The target is human lysosomal thioesterase PPT2: SYKPVIVVHGLFDSSYSFRHLLEYINETHPGTVVTVLDLFDGRESLRPLWEQVQGFREAVVPIMAKAPQGVHLICYSQGGLVCRALLSVMDDHNVDSFISLSSPQMGQYGDTDYLKWLFPTSMRSNLYRICYSPWGQEFSICNYWHDPHHDDLYLNASSFLALINGERDHPNATVWRKNFLRVGHLVLIGGPDDGVITPWQSSFFGFYDANETVLEMEEQLVYLRDSFGLKTLLARGAIVRCPMAGISHTAWHSNRTLYETCIEPWLS

The starting antibody Fv, numbered sequentially along each chain: VH: QVQLVQSGAEVKKPGSSVKVSCKASGYTFSTYYINWVRQAPGQGLEYLGIIIPEFSTLNYNEKFKGRVTITADKSTSTAYMELSSLRSEDTAVYYCARGSRWFMKTPYYMDVWGQGTMVTVSS VL: DVVMTQSPLSLPVTLGQPASISCRSSQSLVRWTGNTYLYWFQQRPGQSPRRLIYQVSNRDSGVPDRFSGSGSGTDFTLKISRVEAEDVGVYYCMQGTYWPPTFGQGTKLEIK

Structure prediction before any mutation:
Amino acid sequence: SYKPVIVVHGLFDSSYSFRHLLEYINETHPGTVVTVLDLFDGRESLRPLWEQVQGFREAVVPIMAKAPQGVHLICYSQGGLVCRALLSVMDDHNVDSFISLSSPQMGQYGDTDYLKWLFPTSMRSNLYRICYSPWGQEFSICNYWHDPHHDDLYLNASSFLALINGERDHPNATVWRKNFLRVGHLVLIGGPDDGVITPWQSSFFGFYDANETVLEMEEQLVYLRDSFGLKTLLARGAIVRCPMAGISHTAWHSNRTLYETCIEPWLS
Amino acid sequence: QVQLVQSGAEVKKPGSSVKVSCKASGYTFSTYYINWVRQAPGQGLEYLGIIIPEFSTLNYNEKFKGRVTITADKSTSTAYMELSSLRSEDTAVYYCARGSRWFMKTPYYMDVWGQGTMVTVSS
Amino acid sequence: DVVMTQSPLSLPVTLGQPASISCRSSQSLVRWTGNTYLYWFQQRPGQSPRRLIYQVSNRDSGVPDRFSGSGSGTDFTLKISRVEAEDVGVYYCMQGTYWPPTFGQGTKLEIK
Repeated sequence: SYKPVIVVHGLFDSSYSFRHLLEYINETHPGTVVTVLDLFDGRESLRPLWEQVQGFREAVVPIMAKAPQGVHLICYSQGGLVCRALLSVMDDHNVDSFISLSSPQMGQYGDTDYLKWLFPTSMRSNLYRICYSPWGQEFSICNYWHDPHHDDLYLNASSFLALINGERDHPNATVWRKNFLRVGHLVLIGGPDDGVITPWQSSFFGFYDANETVLEMEEQLVYLRDSFGLKTLLARGAIVRCPMAGISHTAWHSNRTLYETCIEPWLS
Repeated sequence: QVQLVQSGAEVKKPGSSVKVSCKASGYTFSTYYINWVRQAPGQGLEYLGIIIPEFSTLNYNEKFKGRVTITADKSTSTAYMELSSLRSEDTAVYYCARGSRWFMKTPYYMDVWGQGTMVTVSS
Repeated sequence: DVVMTQSPLSLPVTLGQPASISCRSSQSLVRWTGNTYLYWFQQRPGQSPRRLIYQVSNRDSGVPDRFSGSGSGTDFTLKISRVEAEDVGVYYCMQGTYWPPTFGQGTKLEIK
């Protein structure tokens, strides 16, 4: 009798992308109820992340209610940010393992095909002009855009990432930290060959300083101040880091070795 | 001084297996990748796989998946590569090579190499 | 897998003269971040490979400045401005941009 698993997809994604992950879970944990949430698919994944958080919250409540022993979350790419926000805003969540599958947890500072599709003339060096405007913040990609050369604009304009990281003062910060700390384990998965998440160390709460040198989680101000509970979780032994070389961004949920090494042990 | 010292040469029969060791010194073994590469006589270099001992995460070149096993022992600072179901075409010098620290831009680096282990597969 | 093609495969050179080795990849090695993970290794007779150049053009510590790397995209070059007797060996390019890392066939440098 394994805990139910809830899967949250990423940008321009859908439930079909997880067919191999579902197969692996069925093989190793037969009888596990796995729900891949079919919300905000495709272009709907561009909606503001707070809107997505609300929709996913409504979807997970009945699943959690049916499983008083707890559930696991597997959250891919942009979906990892949705899930982290869920854990902060829900004072009654019962998540044991939060598995963050190559998610830009400290933000993104890299061009992607999706950004070029949305903003064809933009480059990472000038995208702050779009993303740190009120109308830019209506796009999910801009909700976690983190330009290390315009940190003051990020801190002032970010409607999502700066808030859930506790980088900007807000009245809910203490409650969100308390809620997030209810998680049993935080499992961080990512790797240097991802090719999309920039820097790839964002998946491990690393990020660029102003010189584009990557600072580790333990060097980040949000860790040192314990703004949303990372230092507390690490001290508890609740943070699991599982970096894997040789996995591209679209392959994290379809690689058996990755599943067996980094995911399977946490699906009790 | 950073060093990788490998086990000695081996002669094996077809169908058997071989396990090559790679003992590291002069740096923090557990937090750096170890790559494995081979070189058949008179031929070029071929990549086998990689491990990061701290997290026990590894990957193999698909060409060798099912026959190669890479492991590490943090307590002895030693990495191992085992190749099973040996054939004559597996005759090669097998190298370990240090990669980057796990948090760096790229894992491959290969700044320090072991001396190599000759594995000869013959009947 | 990314195919790395070296030319020439055999390079006889007179002592003191320049040498140039070409390496071409089957696809661009530039990550959209601008990073290019192209390496050059030297293998002297009877020895393990030794890294000379990382990320296209950066010399390792202890590598003489007569060695230089250049190139972009799919075309890369290793140059030796004045070949010395100790430069005899086989030179390999390697890409680390795409899994798995792949090597060129090698270029054997000999003194004629």

All structures and outcomes here are computed predictions, and none has been checked by experiment.

VL Trp32, in CDR-L1, rests against the target's Asp111. Does changing Trp32 to His damage the interface? No, predicted binding improves greatly, and this variant becomes the current lead. The histidine sits against PPT2's Gly195 and Thr198, hydrogen bonding to the Gly195 backbone and to Thr198. A smaller, more polar ring probably suits this loop better than a bulky indole.

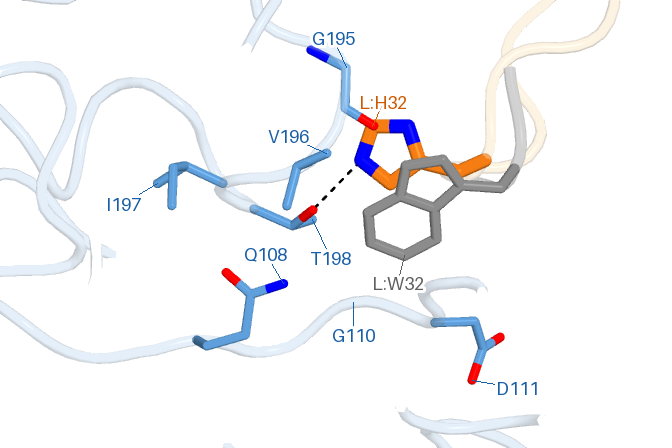
VL Trp32 to His near the target's Asp111, Gly195 and Thr198, with the old side chain in gray, the new one in orange and target residues in blue. In every panel, a dashed line is a polar contact in that particular model; the text follows the consensus of the predictions, so the two can differ.

VL Gly96, in CDR-L3, makes no lasting contact with PPT2. Is the antibody a worse binder than the current lead after Gly96 to Asn? Yes, it is predicted to bind worse, so glycine stays. The asparagine only grazes the target's Asp193, while VH Trp102 and Met104 both lose contacts with the target's Trp200. Adding a side chain here may disturb the neighboring CDR-H3 loop.

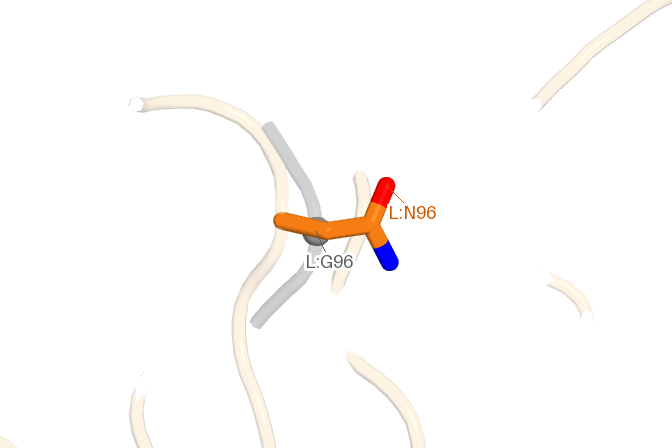
VL Gly96 to Asn, with no target residue near enough to be drawn.

VH Met104, in CDR-H3, hydrogen bonds through its backbone to PPT2's Trp200. Suppose we change Met104 to Asp: would the antibody become a poorer binder? No, it is modelled as about equally good, and the edit is not kept. The aspartate only brushes the target's Trp200 and Gln201. Gains and losses elsewhere may cancel: VH Phe103 reaches the target's Leu215, for example, but VH Trp102 slips off Trp200 and VH Ile50 off the target's Ala245.

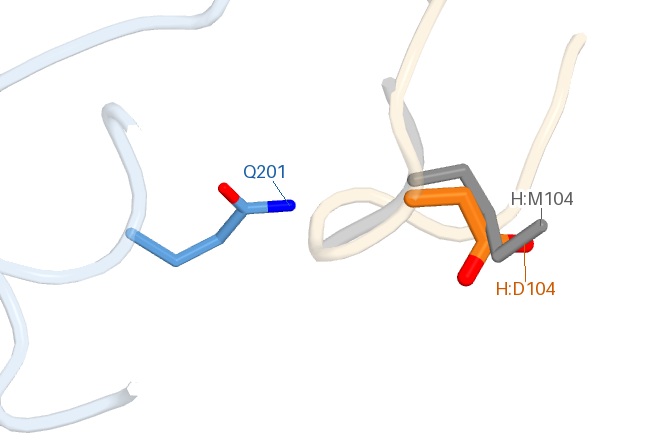
VH Met104 to Asp beside the target's Gln201.

VH Pro107, also in CDR-H3, lies against PPT2's Pro192. If we need a binder at least as good as the current lead, does Pro107 to Gln clear that bar? No, its predicted binding falls far short, and proline stays. Glutamine still touches Pro192, but VH Trp102 loses the target's Phe204, and VH Met104 loses its backbone bond. Proline's rigid ring probably holds the loop in a shape those neighbors depend on.

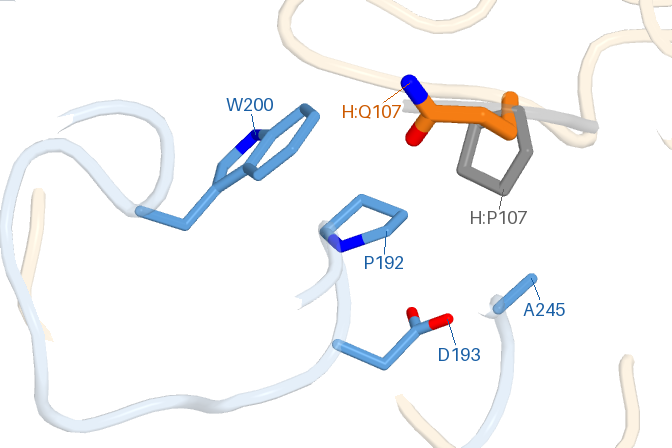
VH Pro107 to Gln among the target's Pro192, Asp193, Trp200 and Ala245.

Back at VH Met104, with its backbone bond to the target's Trp200, does Met104 to Asn harm the interface? No, binding is predicted to benefit, and this becomes the current lead. Like aspartate, asparagine only skims PPT2's Trp200 and Gln201, and VH Phe103 again gains the target's Leu215. This time, however, nothing is lost elsewhere. Since the two side chains are nearly the same size, the difference may come from avoiding a negative charge.

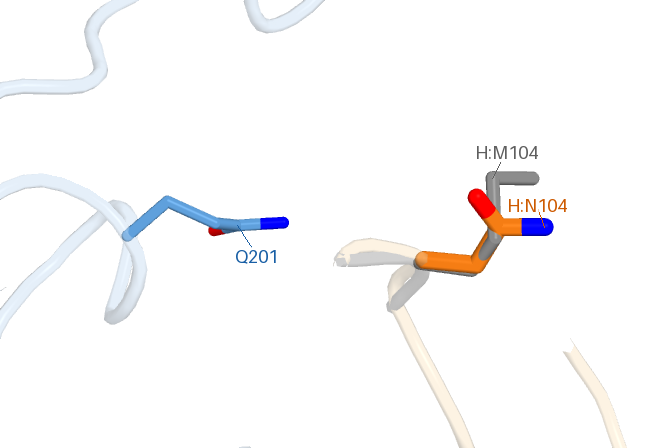
VH Met104 to Asn beside the target's Gln201.

VH Asn59, in CDR-H2, hydrogen bonds to the backbone of PPT2's Ala245 and Gly246, while VH Trp102 nestles against the target's Trp200, Phe204, Arg241 and Pro243. Is the binder worse after Asn59 to Leu together with Trp102 to Phe? Yes, it is predicted to be far worse, and both edits are dropped. No reliable bound arrangement emerges, so there are no new contacts to interpret. Leucine's side chain cannot hydrogen bond and phenylalanine covers less surface than tryptophan, but this trial cannot divide the blame.

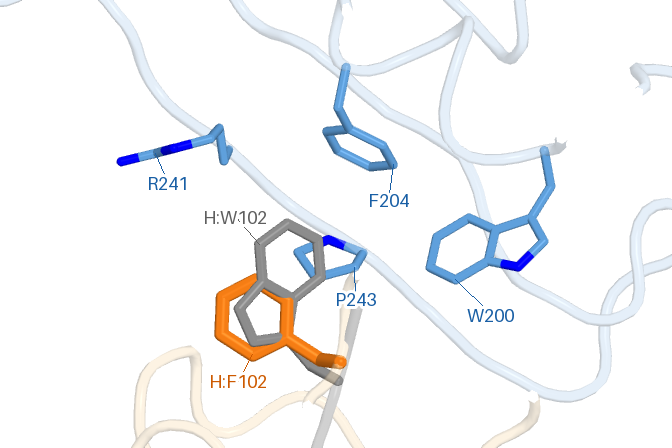
VH Trp102 to Phe with the target's Trp200, Phe204, Arg241 and Pro243.

VH Phe55, in CDR-H2, leans on the target's Arg241 and Pro243. Suppose we change Phe55 to Ile: would that make a poorer binder? Yes, a poorer one by prediction, so the current lead stands. Isoleucine keeps Pro243 but trades Arg241 for neighboring Cys242, and VH Thr57 loses the target's Met244. A flat ring probably covers the arginine and proline better than a branched side chain does.

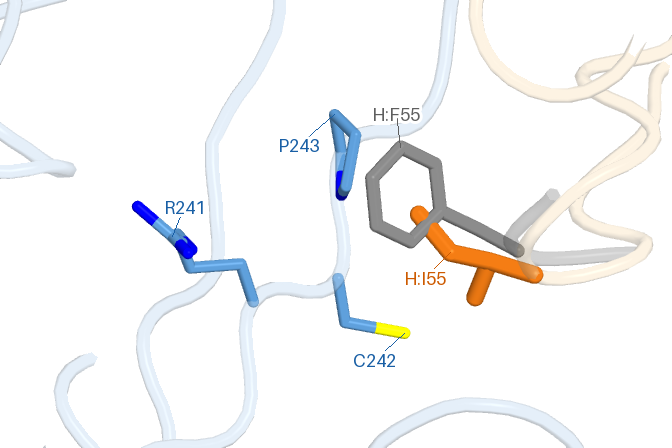
VH Phe55 to Ile next to the target's Arg241, Cys242 and Pro243.

VH Phe55 and VH Trp102 share PPT2's Arg241 and Pro243, with the tryptophan also reaching its Trp200 and Phe204. Does combining Phe55 to His with Trp102 to Phe at least match the current lead? No, modelled binding falls far short, and neither edit is kept. His55 retains both partners and adds a hydrogen bond to the Arg241 backbone. Phe102, though, leaves the tryptophan's patch for the target's Glu216, and VH Phe103 shifts onto Trp200 and Phe204. That rearrangement points to the loss of tryptophan, although no trial tests that edit alone.

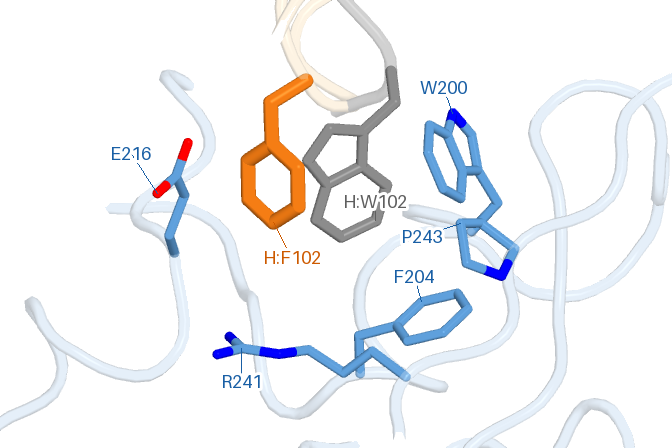
VH Trp102 to Phe with the target's Trp200, Phe204, Glu216, Arg241 and Pro243.

VH Lys105, in CDR-H3, only grazes the target's Pro192, Trp200 and Gln201, while VH Phe55 still lies on its Arg241 and Pro243. Does pairing Phe55 to Tyr with Lys105 to Ser damage the interface? No, predicted binding improves slightly, and both edits join the current lead. Tyrosine preserves the ring's contacts, and serine hydrogen bonds to Trp200. That bond could explain the small gain, but neither edit can be credited separately.

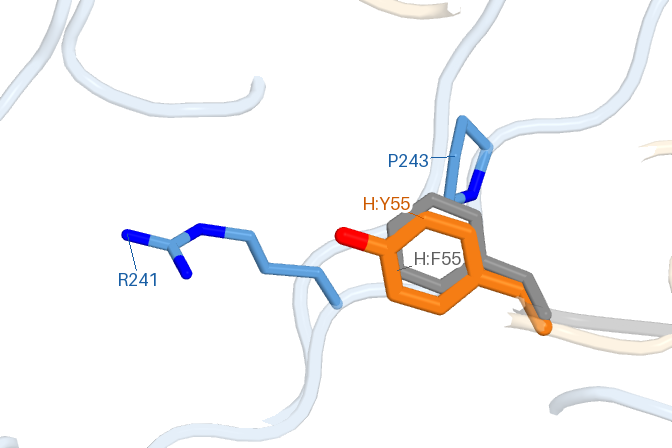
VH Phe55 to Tyr against the target's Arg241 and Pro243.

VH Leu58, in CDR-H2, makes only glancing contact with PPT2's Met244 and Thr257. Is the binder worse after Leu58 to Ser? No, it is expected to bind about the same, and the current lead is unchanged. Serine touches the same residues just as lightly, which suggests that leucine's hydrophobic bulk contributes little here.

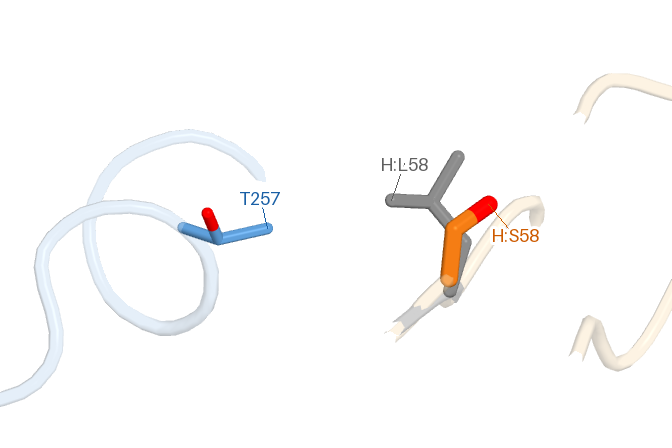
VH Leu58 to Ser near the target's Thr257.

VL Thr33, in CDR-L1, just brushes the target's Thr198. Suppose Thr33 to Gln were present: would binding be poorer? No, it is computed to be about as good, and threonine stays. The longer glutamine reaches PPT2's Gly110, Asp111, Arg124 and Thr198, hydrogen bonding to Thr198 and the Asp111 backbone. However, VL Arg31 loses its salt bridge to the target's Asp193, and VL His32 loses its bond to the target's Gly195. The new contacts seem merely to replace the old ones.

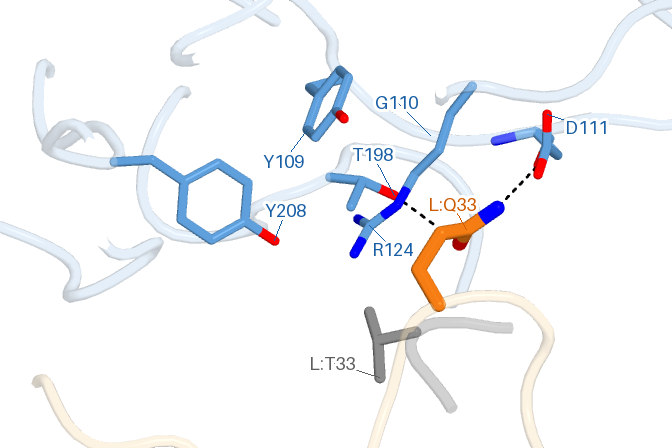
VL Thr33 to Gln among the target's Gly110, Asp111, Arg124 and Thr198.

VH Thr57, in CDR-H2, lies along PPT2's Cys242, Pro243 and Met244 and hydrogen bonds to the Pro243 backbone. With the current lead as the bar, does Thr57 to Ile clear it? No, predicted binding is far weaker, and the edit is dropped. Isoleucine touches the same residues but loses the hydrogen bond. VH Tyr33 and Ile50 also lose the target's Ala245, and VH Ile52 loses Pro243. Threonine's hydroxyl probably anchors this side of the interface.

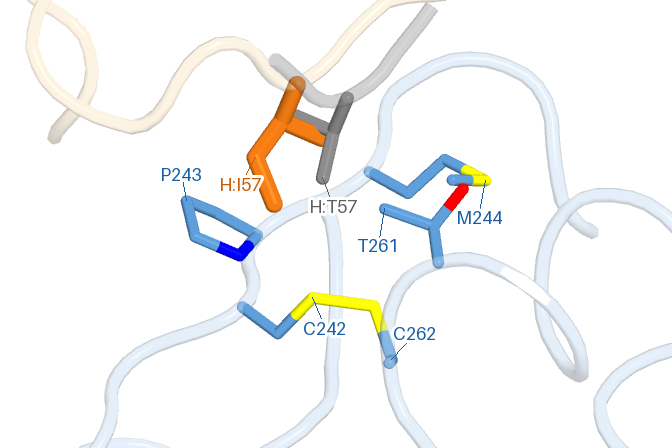
VH Thr57 to Ile alongside the target's Cys242, Pro243 and Met244.

VH Ile50, in CDR-H2, touches the target's Ala245. Does Ile50 to Tyr hurt the interface? No, binding is predicted to hold, though the edit is not carried forward. Tyrosine keeps the contact and adds a hydrogen bond to the Ala245 backbone. That gain may be offset by lost bonds from VH Asn59 to PPT2's Gly246 and from VH Ser105 to its Trp200.

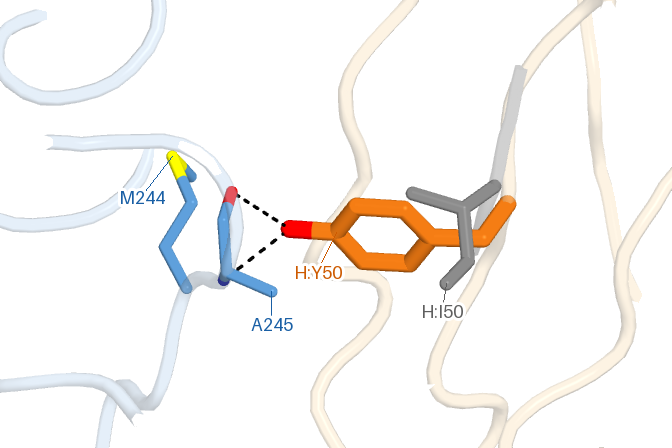
VH Ile50 to Tyr beside the target's Met244 and Ala245.

Returning to VH Leu58, at the fringe of the target's Met244 and Thr257, is the binder worse after Leu58 to Ala? No, modelled binding is about the same, and leucine stays. Alanine skims the same residues as serine does, again suggesting that this side chain matters little.

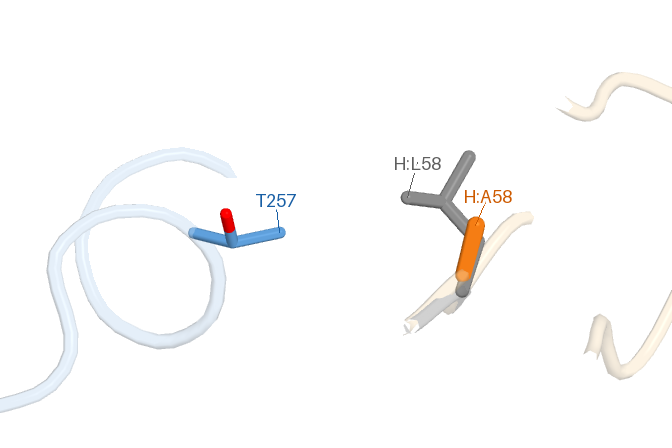
VH Leu58 to Ala near the target's Thr257.

The best design overall carries VL Trp32 to His, plus VH Phe55 to Tyr, Met104 to Asn and Lys105 to Ser. It is predicted to bind far better than the start, with a confidently modelled interface.

Its sequence: VH: QVQLVQSGAEVKKPGSSVKVSCKASGYTFSTYYINWVRQAPGQGLEYLGIIIPEYSTLNYNEKFKGRVTITADKSTSTAYMELSSLRSEDTAVYYCARGSRWFNSTPYYMDVWGQGTMVTVSS VL: DVVMTQSPLSLPVTLGQPASISCRSSQSLVRHTGNTYLYWFQQRPGQSPRRLIYQVSNRDSGVPDRFSGSGSGTDFTLKISRVEAEDVGVYYCMQGTYWPPTFGQGTKLEIK

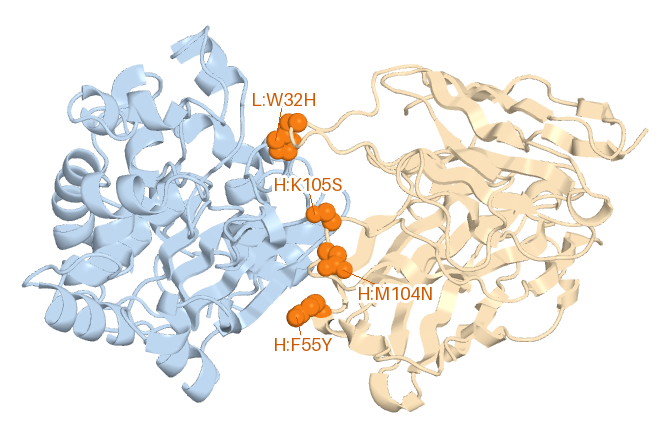
The whole final complex, with PPT2 in pale blue, the antibody in pale orange and the side chains that differ from the start as orange spheres.

So what does PPT2 want from a binder? Along its stretch from Arg241 to Gly246, the predictions favor an aromatic ring at VH 55 and small polar side chains that bond to the target's backbone, most clearly VH Thr57 and probably VH Asn59. Around its Trp200 and Phe204, they favor the broad ring of VH Trp102, in a loop with rigid Pro107, neutral Asn104 and perhaps Ser105. At its Gly195 and Thr198, they strongly favor a compact, hydrogen-bonding histidine at VL 32.

VH Phe103 and Tyr108 also carry the modelled interface, as do salt bridges from VH Arg101 to the target's Glu216 and from VL Arg31 to its Asp193, though no trial edits them. VH 50, VH 58 and VL 33 tolerate the substitutions tried without a predicted gain, even when those add contacts.

The predictions argue against removing the hydroxyl at VH 57, the ring at VH 55 or the proline at VH 107, and against crowding VL Gly96. Shrinking VH Trp102 also looks costly, though that evidence comes only from paired edits.